# Nanobody variants against methylated-DNA--[protein]-cysteine S-methyltransferase

The target was methylated-DNA--[protein]-cysteine S-methyltransferase.

Target sequence: MKTVLDDDLSYLIYSVVEEIPIGAVATYGQIAKLIGKEKNAKLVARALKLSSLYGNFPCHRVVNHEGRIAPGWSEQINLLKSEGITFKDEFHVDLKKHQWNTL

Starting nanobody, numbered sequentially along the chain: EVQLVESGGGLVQPGGSLTLSCAASGFTVSSYLMAWYRQAPGKKRELVAAIARNGRTFYMDSVKGRFTISRDNAKNSVYLQMNSLRAEDTAVYYCARIPGSPYEGASWGQGTLVTVSS

All structures and outcomes described here were computed predictions, and binding was never measured.

## 1. A106V

Ala106, in the binder's CDR3 loop, rested against target Leu103. With valine in its place, the modelled interaction became much stronger, and this variant became the incumbent, the design on which further mutations were made.

Val106 packed against target Thr102 and formed a backbone hydrogen bond with target Leu103. The backbones of binder Pro102, Tyr103 and Gly105 also gained hydrogen bonds to target Asn101. Valine's branched side chain favors an extended backbone, which may have aligned this stretch with the target's C-terminal loop.

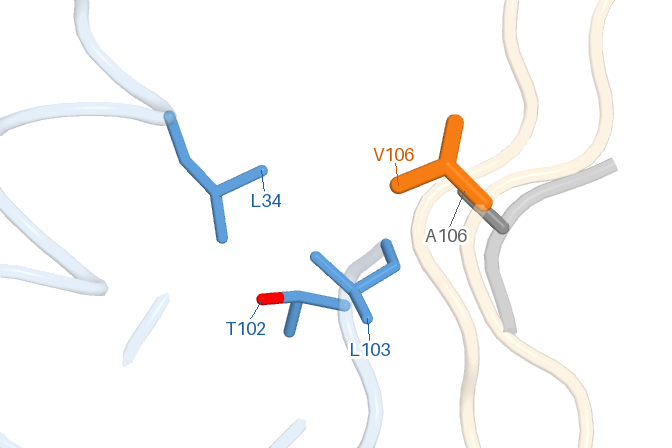
A106V, with the old side chain in gray, the new one in orange, and target Leu34, Thr102 and Leu103 in blue. In every panel, a dashed line is a polar contact in that particular model; the text follows the consensus of the predictions, so the two can differ.

## 2. G105A

Gly105 of CDR3 shared a backbone hydrogen bond with target Asn101. The alanine variant scored far below the incumbent.

Ala105 only grazed that asparagine, and the binder shifted. Despite some new contacts, binder Leu33 lost its packing on target Ser15 and Val16, and binder Tyr37 lost its hydrogen bond to target Leu34. The loop probably needed glycine's small size or its wider range of backbone angles.

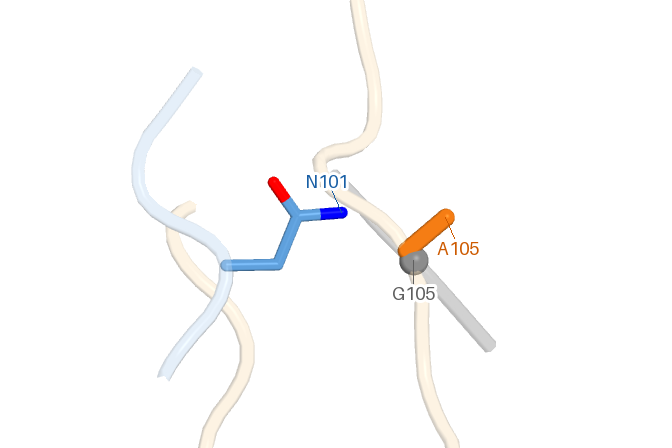
G105A near target Asn101, with the old binder superimposed on the new pose.

## 3. I98H

Ile98 of CDR3 lay against target Glu19, Leu34 and Trp100. Histidine here made the modelled interaction much weaker.

The binder could not be placed with confidence, so no new contacts could be assigned. A flat, polar ring may have been a poor substitute for a branched hydrocarbon beside the target's leucine and tryptophan.

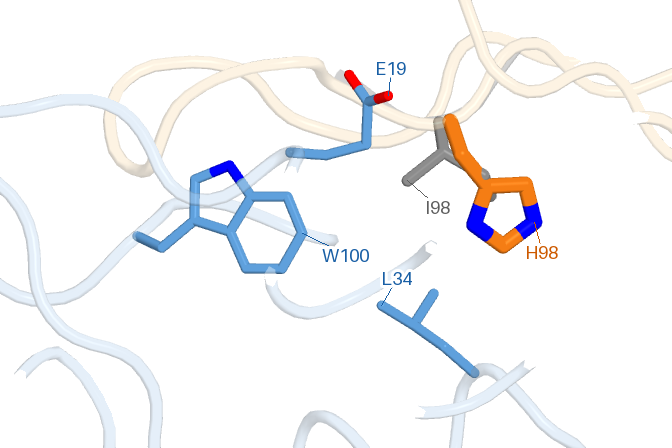
I98H laid onto the earlier design's pose, with target Glu19, Leu34 and Trp100.

## 4. I98P

Proline replaced the same isoleucine, the binder's contact with target Glu19, Leu34 and Trp100. This variant scored far below the incumbent.

Pro98 scarcely reached target Trp100, and the backbone hydrogen bonds from binder Pro102 and Tyr103 to target Asn101 disappeared. Proline has less reach than isoleucine and restricts the backbone, so it probably both removed packing and distorted the loop.

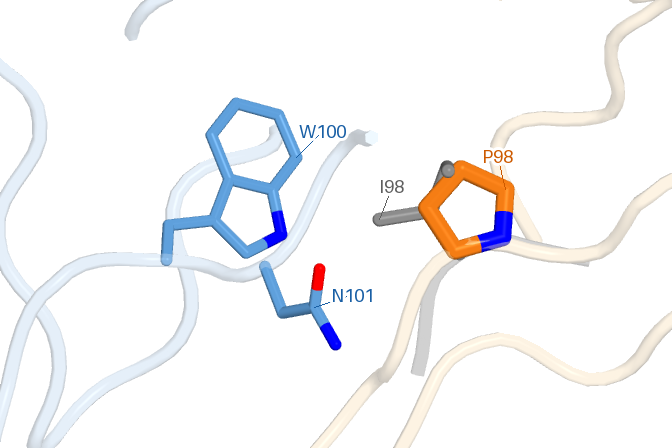
I98P near target Trp100 and Asn101, with the old binder laid onto the new pose.

## 5. L33R

Leu33, in CDR1, sat against Ser15, Val16 and Glu19 on a target helix. When it became arginine, the modelled interaction weakened greatly.

No reliable arrangement of the complex emerged. Although arginine could in principle pair with target Glu19, the site probably needed a compact nonpolar group and could not accommodate a long, charged one.

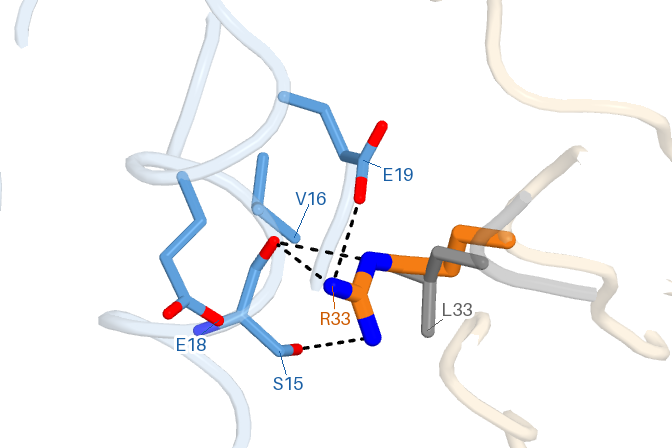
L33R with target Ser15, Val16, Glu18 and Glu19.

## 6. S101M

Ser101 of CDR3 made only glancing contact with target Pro21 and Trp100. The methionine variant scored about level with the incumbent and was not carried forward.

Met101 touched the same residues just as lightly. Its extra hydrophobic surface apparently found nowhere to be buried.

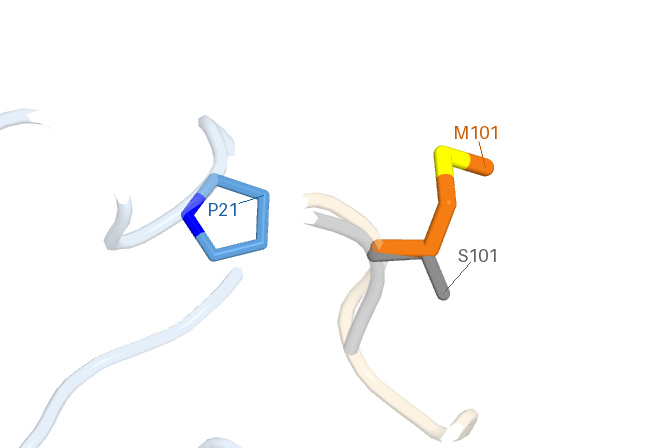
S101M beside target Pro21.

## 7. I98T

Binder Ile98, which packed against target Glu19, Leu34 and Trp100, was changed to threonine. A much weaker modelled interaction resulted.

Thr98 kept only a faint contact with target Glu19, and binder Pro99 lost a backbone hydrogen bond to target Trp100. Threonine is branched like isoleucine but smaller and polar. Together with histidine and proline, it suggested that the site depended on isoleucine's combination of reach, shape and hydrophobicity.

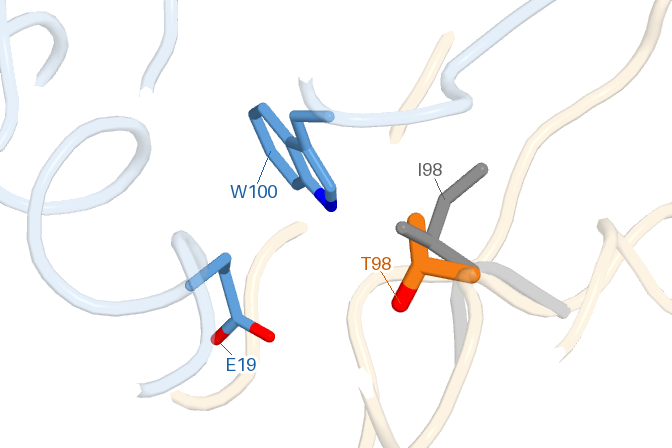
I98T near target Glu19 and Trp100, with the old binder overlaid on the new pose.

## 8. L33W

Tryptophan took the place of binder Leu33, which contacted target Ser15, Val16 and Glu19. The variant scored far below the incumbent.

As with arginine, the binder's position was left uncertain. Hydrophobicity alone seemed insufficient, and the rigid indole was probably too bulky to fit against the helix.

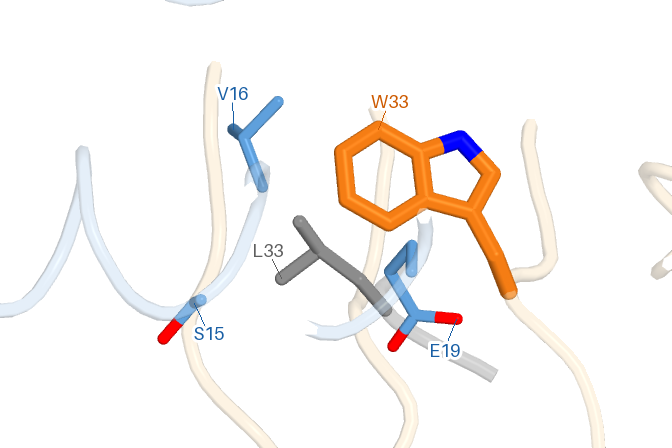
L33W with target Ser15, Val16 and Glu19.

## 9. S101N

Binder Ser101, lightly touching target Pro21 and Trp100, was mutated to asparagine. The modelled interaction got weaker.

Asn101 made the same marginal contacts, while binder Gly105 lost its backbone hydrogen bond with target Asn101. Because methionine had been tolerated, size was an unlikely cause. Asparagine's backbone preferences may instead have altered the loop.

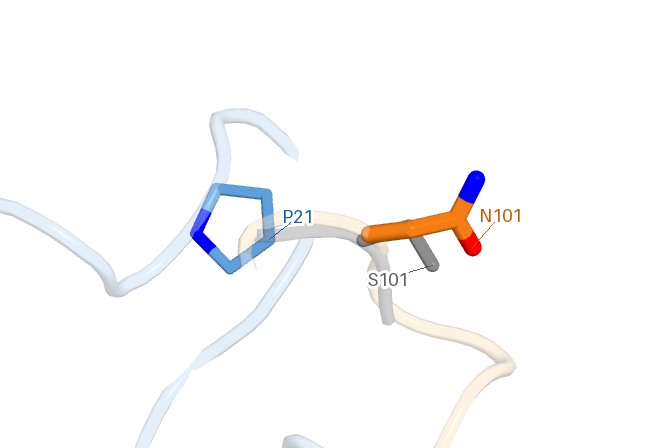
S101N beside target Pro21.

## 10. P102M

Pro102 of CDR3 packed against target Pro21 and paired through its backbone with target Asn101. The methionine variant scored above the incumbent and replaced it, adding P102M to A106V.

Met102 kept that backbone bond and now lay against target Ala24 and His98. Its longer, flexible side chain probably reached surface that proline could not, which appeared to outweigh the loss of the bond between binder Gly105 and target Asn101.

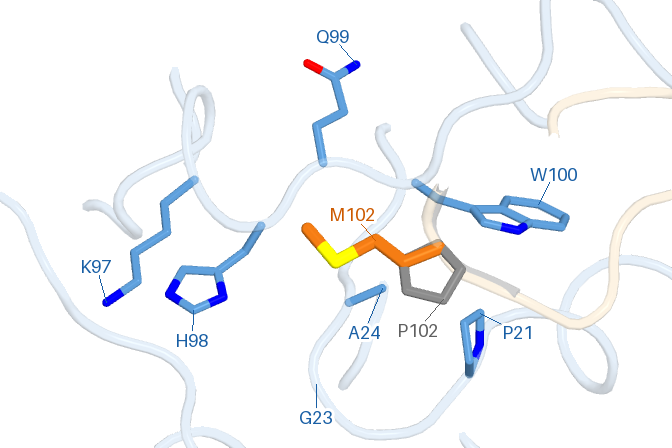
P102M among target residues including Pro21, Ala24, His98 and Trp100.

## 11. G105A

In the A106V+P102M incumbent, binder Gly105 only brushed target Asn101, Thr102 and Leu103. Alanine in this background made the modelled interaction much weaker.

Ala105 gained packing on target Leu103, but binder Met102 lost its packing on target Ala24, and binder Ser101 and Tyr103 lost backbone hydrogen bonds to the target. Binder Lys44 also came near the like-charged target Lys39. Glycine thus seemed to matter for loop shape even when it made little contact itself.

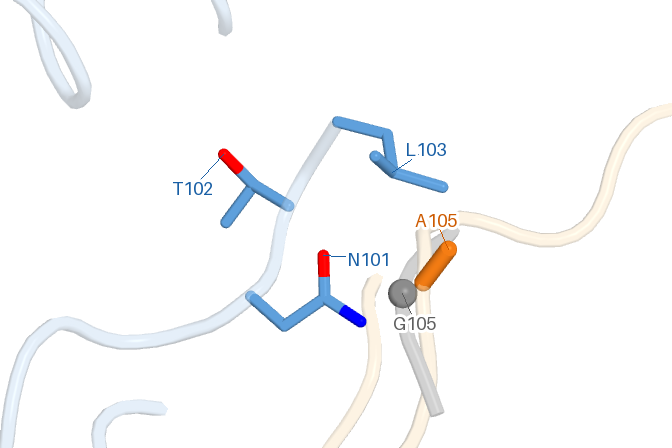
G105A with target Asn101, Thr102 and Leu103.

## 12. P99G

Pro99 of CDR3 rested on target Trp100. With glycine there, the modelled interaction got stronger, and A106V+P102M+P99G became the incumbent.

Gly99 had little contact with target Glu19 and Trp100. Binder Gly105 regained its backbone hydrogen bond with target Asn101, while binder Val106 lost its own with target Leu103. This exchange did not clearly explain the gain, although a more flexible backbone may have let the loop settle with less strain.

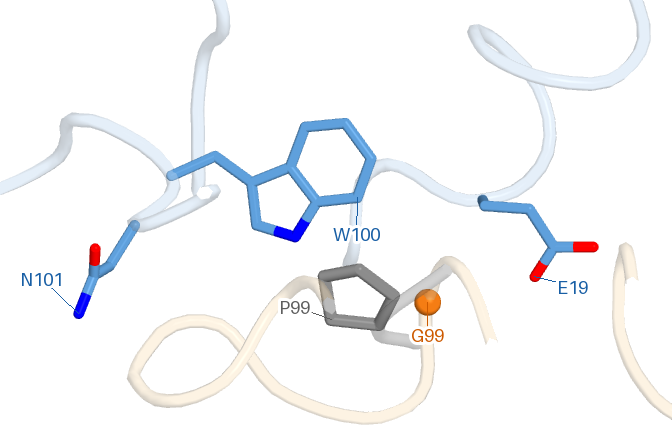
P99G with target Glu19, Trp100 and Asn101.

## 13. R53T

Arg53, in CDR2, formed a salt bridge with target Glu19. Threonine left the modelled interaction essentially unchanged, and arginine was retained.

Thr53 hardly reached the glutamate. The salt bridge apparently contributed little overall, as often happens when water can solvate both charges.

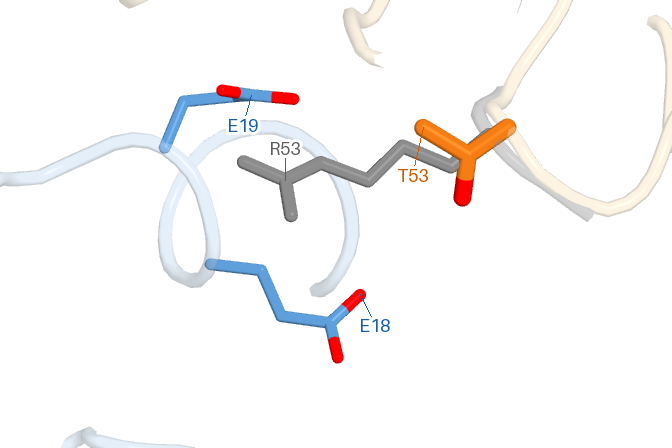
R53T with target Glu18 and Glu19.

## 14. Y103D

Tyr103 of CDR3 hydrogen-bonded through its backbone to target Asn101. The aspartate variant scored on a par with the incumbent, which stayed in place.

Asp103 made the same bond. A contact through the main chain probably explained why such different side chains served equally well.

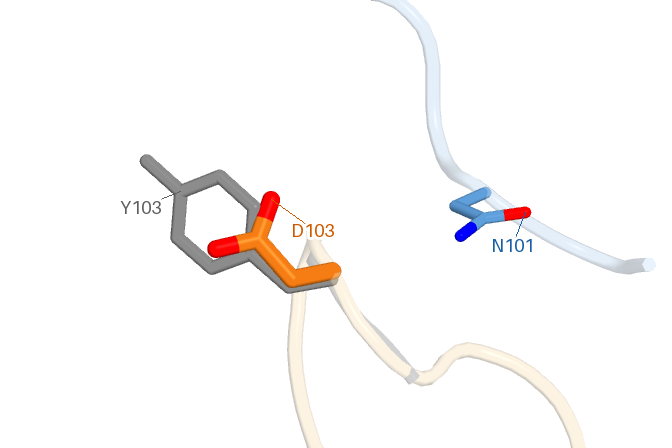
Y103D beside target Asn101.

## 15. E104L

Glu104 of CDR3 only skimmed target Asn101. Changing it to leucine made no appreciable difference to the modelled interaction, and the mutation was not kept.

Leu104 remained just as peripheral, so its nonpolar side chain presumably had little to pack against.

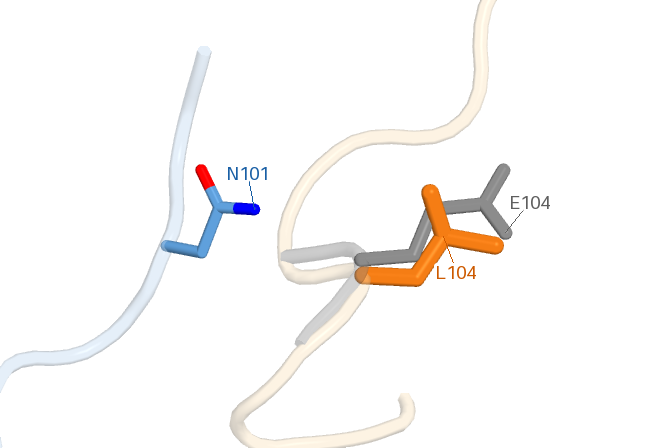
E104L beside target Asn101.

## 16. S31T

Ser31, in CDR1, was in marginal contact with target Glu19. The threonine variant scored about the same as the incumbent and was set aside.

Thr31 had no persistent contact with the target, suggesting a position outside the core of the interface. Elsewhere, binder Phe58 traded packing on target Leu9 for target Tyr11.

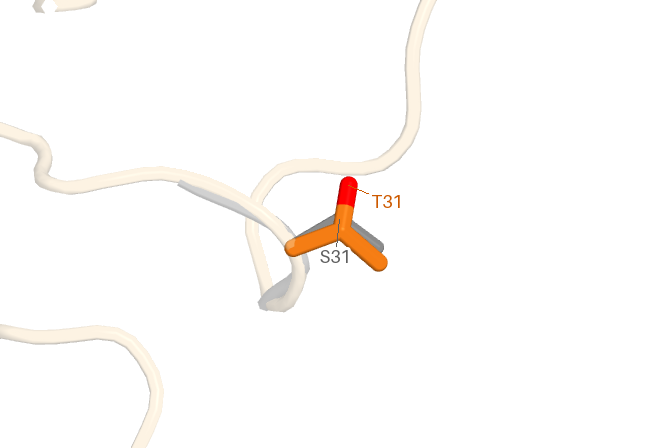
S31T, with no target residue close enough to be drawn.

## 17. M102L

Binder Met102 lay against target Ala24 and His98 and shared a backbone hydrogen bond with target Asn101. With leucine the modelled interaction held steady, so methionine stayed.

Leu102 preserved these contacts and also reached target Gln99. Either nonpolar side chain seemed able to cover the patch, and the added contact brought no evident benefit.

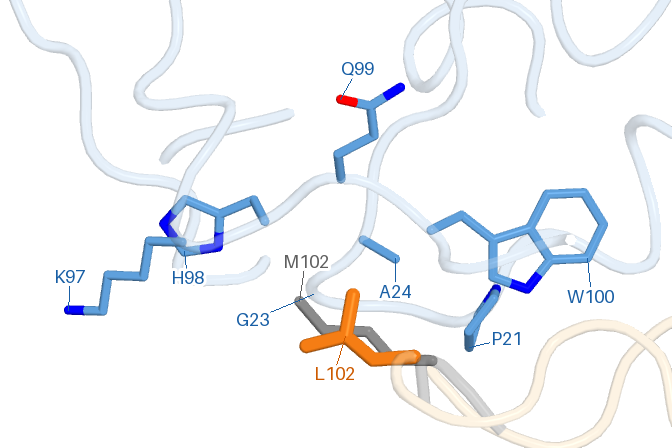
M102L among target residues including Ala24, His98 and Gln99.

## 18. E104R

Arginine reversed the charge of binder Glu104, which lightly touched target Asn101. The variant scored roughly level with the incumbent and did not replace it.

Arg104 made the same slight contact. With negative, neutral and positive residues all tolerated, this side chain probably faced the solvent.

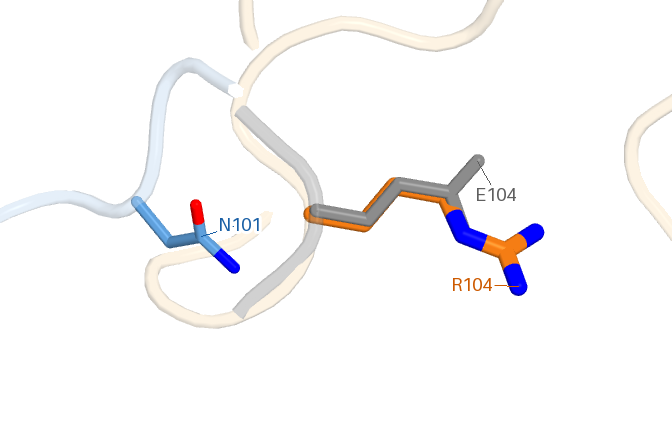
E104R beside target Asn101.

## 19. L33Y

In the incumbent, binder Leu33 packed against target Ser15, Val16 and Glu19, with a backbone hydrogen bond to that glutamate. Tyrosine made the modelled interaction weaker.

Tyr33 kept the packing and extended it to target Leu12, but the hydrogen bond was gone. Binder Ile98 gained packing on target Leu34, while binder Phe58 lost its packing on target Asp8. As with arginine and tryptophan, a side chain larger than leucine probably disturbed the fit against the helix.

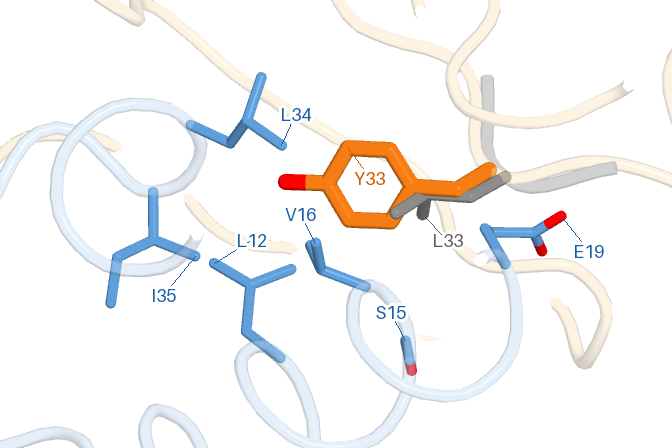
L33Y among target residues including Leu12, Ser15, Val16 and Glu19.

## The resulting design and the target's preferences

The best design was variant 12, A106V+P102M+P99G. It scored far above the starting nanobody, and its interface was predicted with confidence.

Its sequence: EVQLVESGGGLVQPGGSLTLSCAASGFTVSSYLMAWYRQAPGKKRELVAAIARNGRTFYMDSVKGRFTISRDNAKNSVYLQMNSLRAEDTAVYYCARIGGSMYEGVSWGQGTLVTVSS

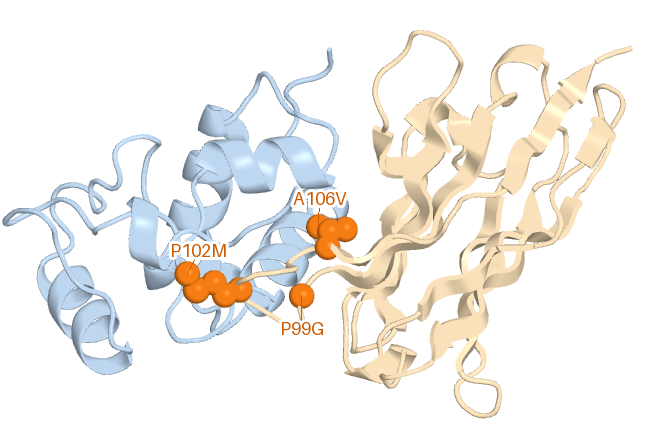
The whole final complex, with the target in pale blue, the binder in pale orange and the side chains that differ from the start as orange spheres.

The predictions favored medium-sized aliphatic residues at the heart of the interface: binder Leu33 against target Ser15, Val16 and Glu19, and binder Ile98 against target Glu19 and Trp100. They also favored a CDR3 whose backbone hydrogen-bonded to target Trp100 and Asn101. That loop did best with valine at 106, glycine at 99 and 105, and methionine or leucine at 102 to cover target Ala24 and His98.

Around this core, binder Tyr37, Leu47, Arg56 and Phe58 contacted the target's helices, while binder Lys44 and Lys64 formed salt bridges with target Glu38 and Asp8, respectively. These positions were not mutated, so their importance remained untested. The mutations tried at binder positions 31, 53, 103 and 104 made little difference.

The changes to avoid in the binder, according to the predictions, were bulky or charged residues at 33, polar residues or proline at 98, asparagine at 101, and even the small methyl group of alanine at 105.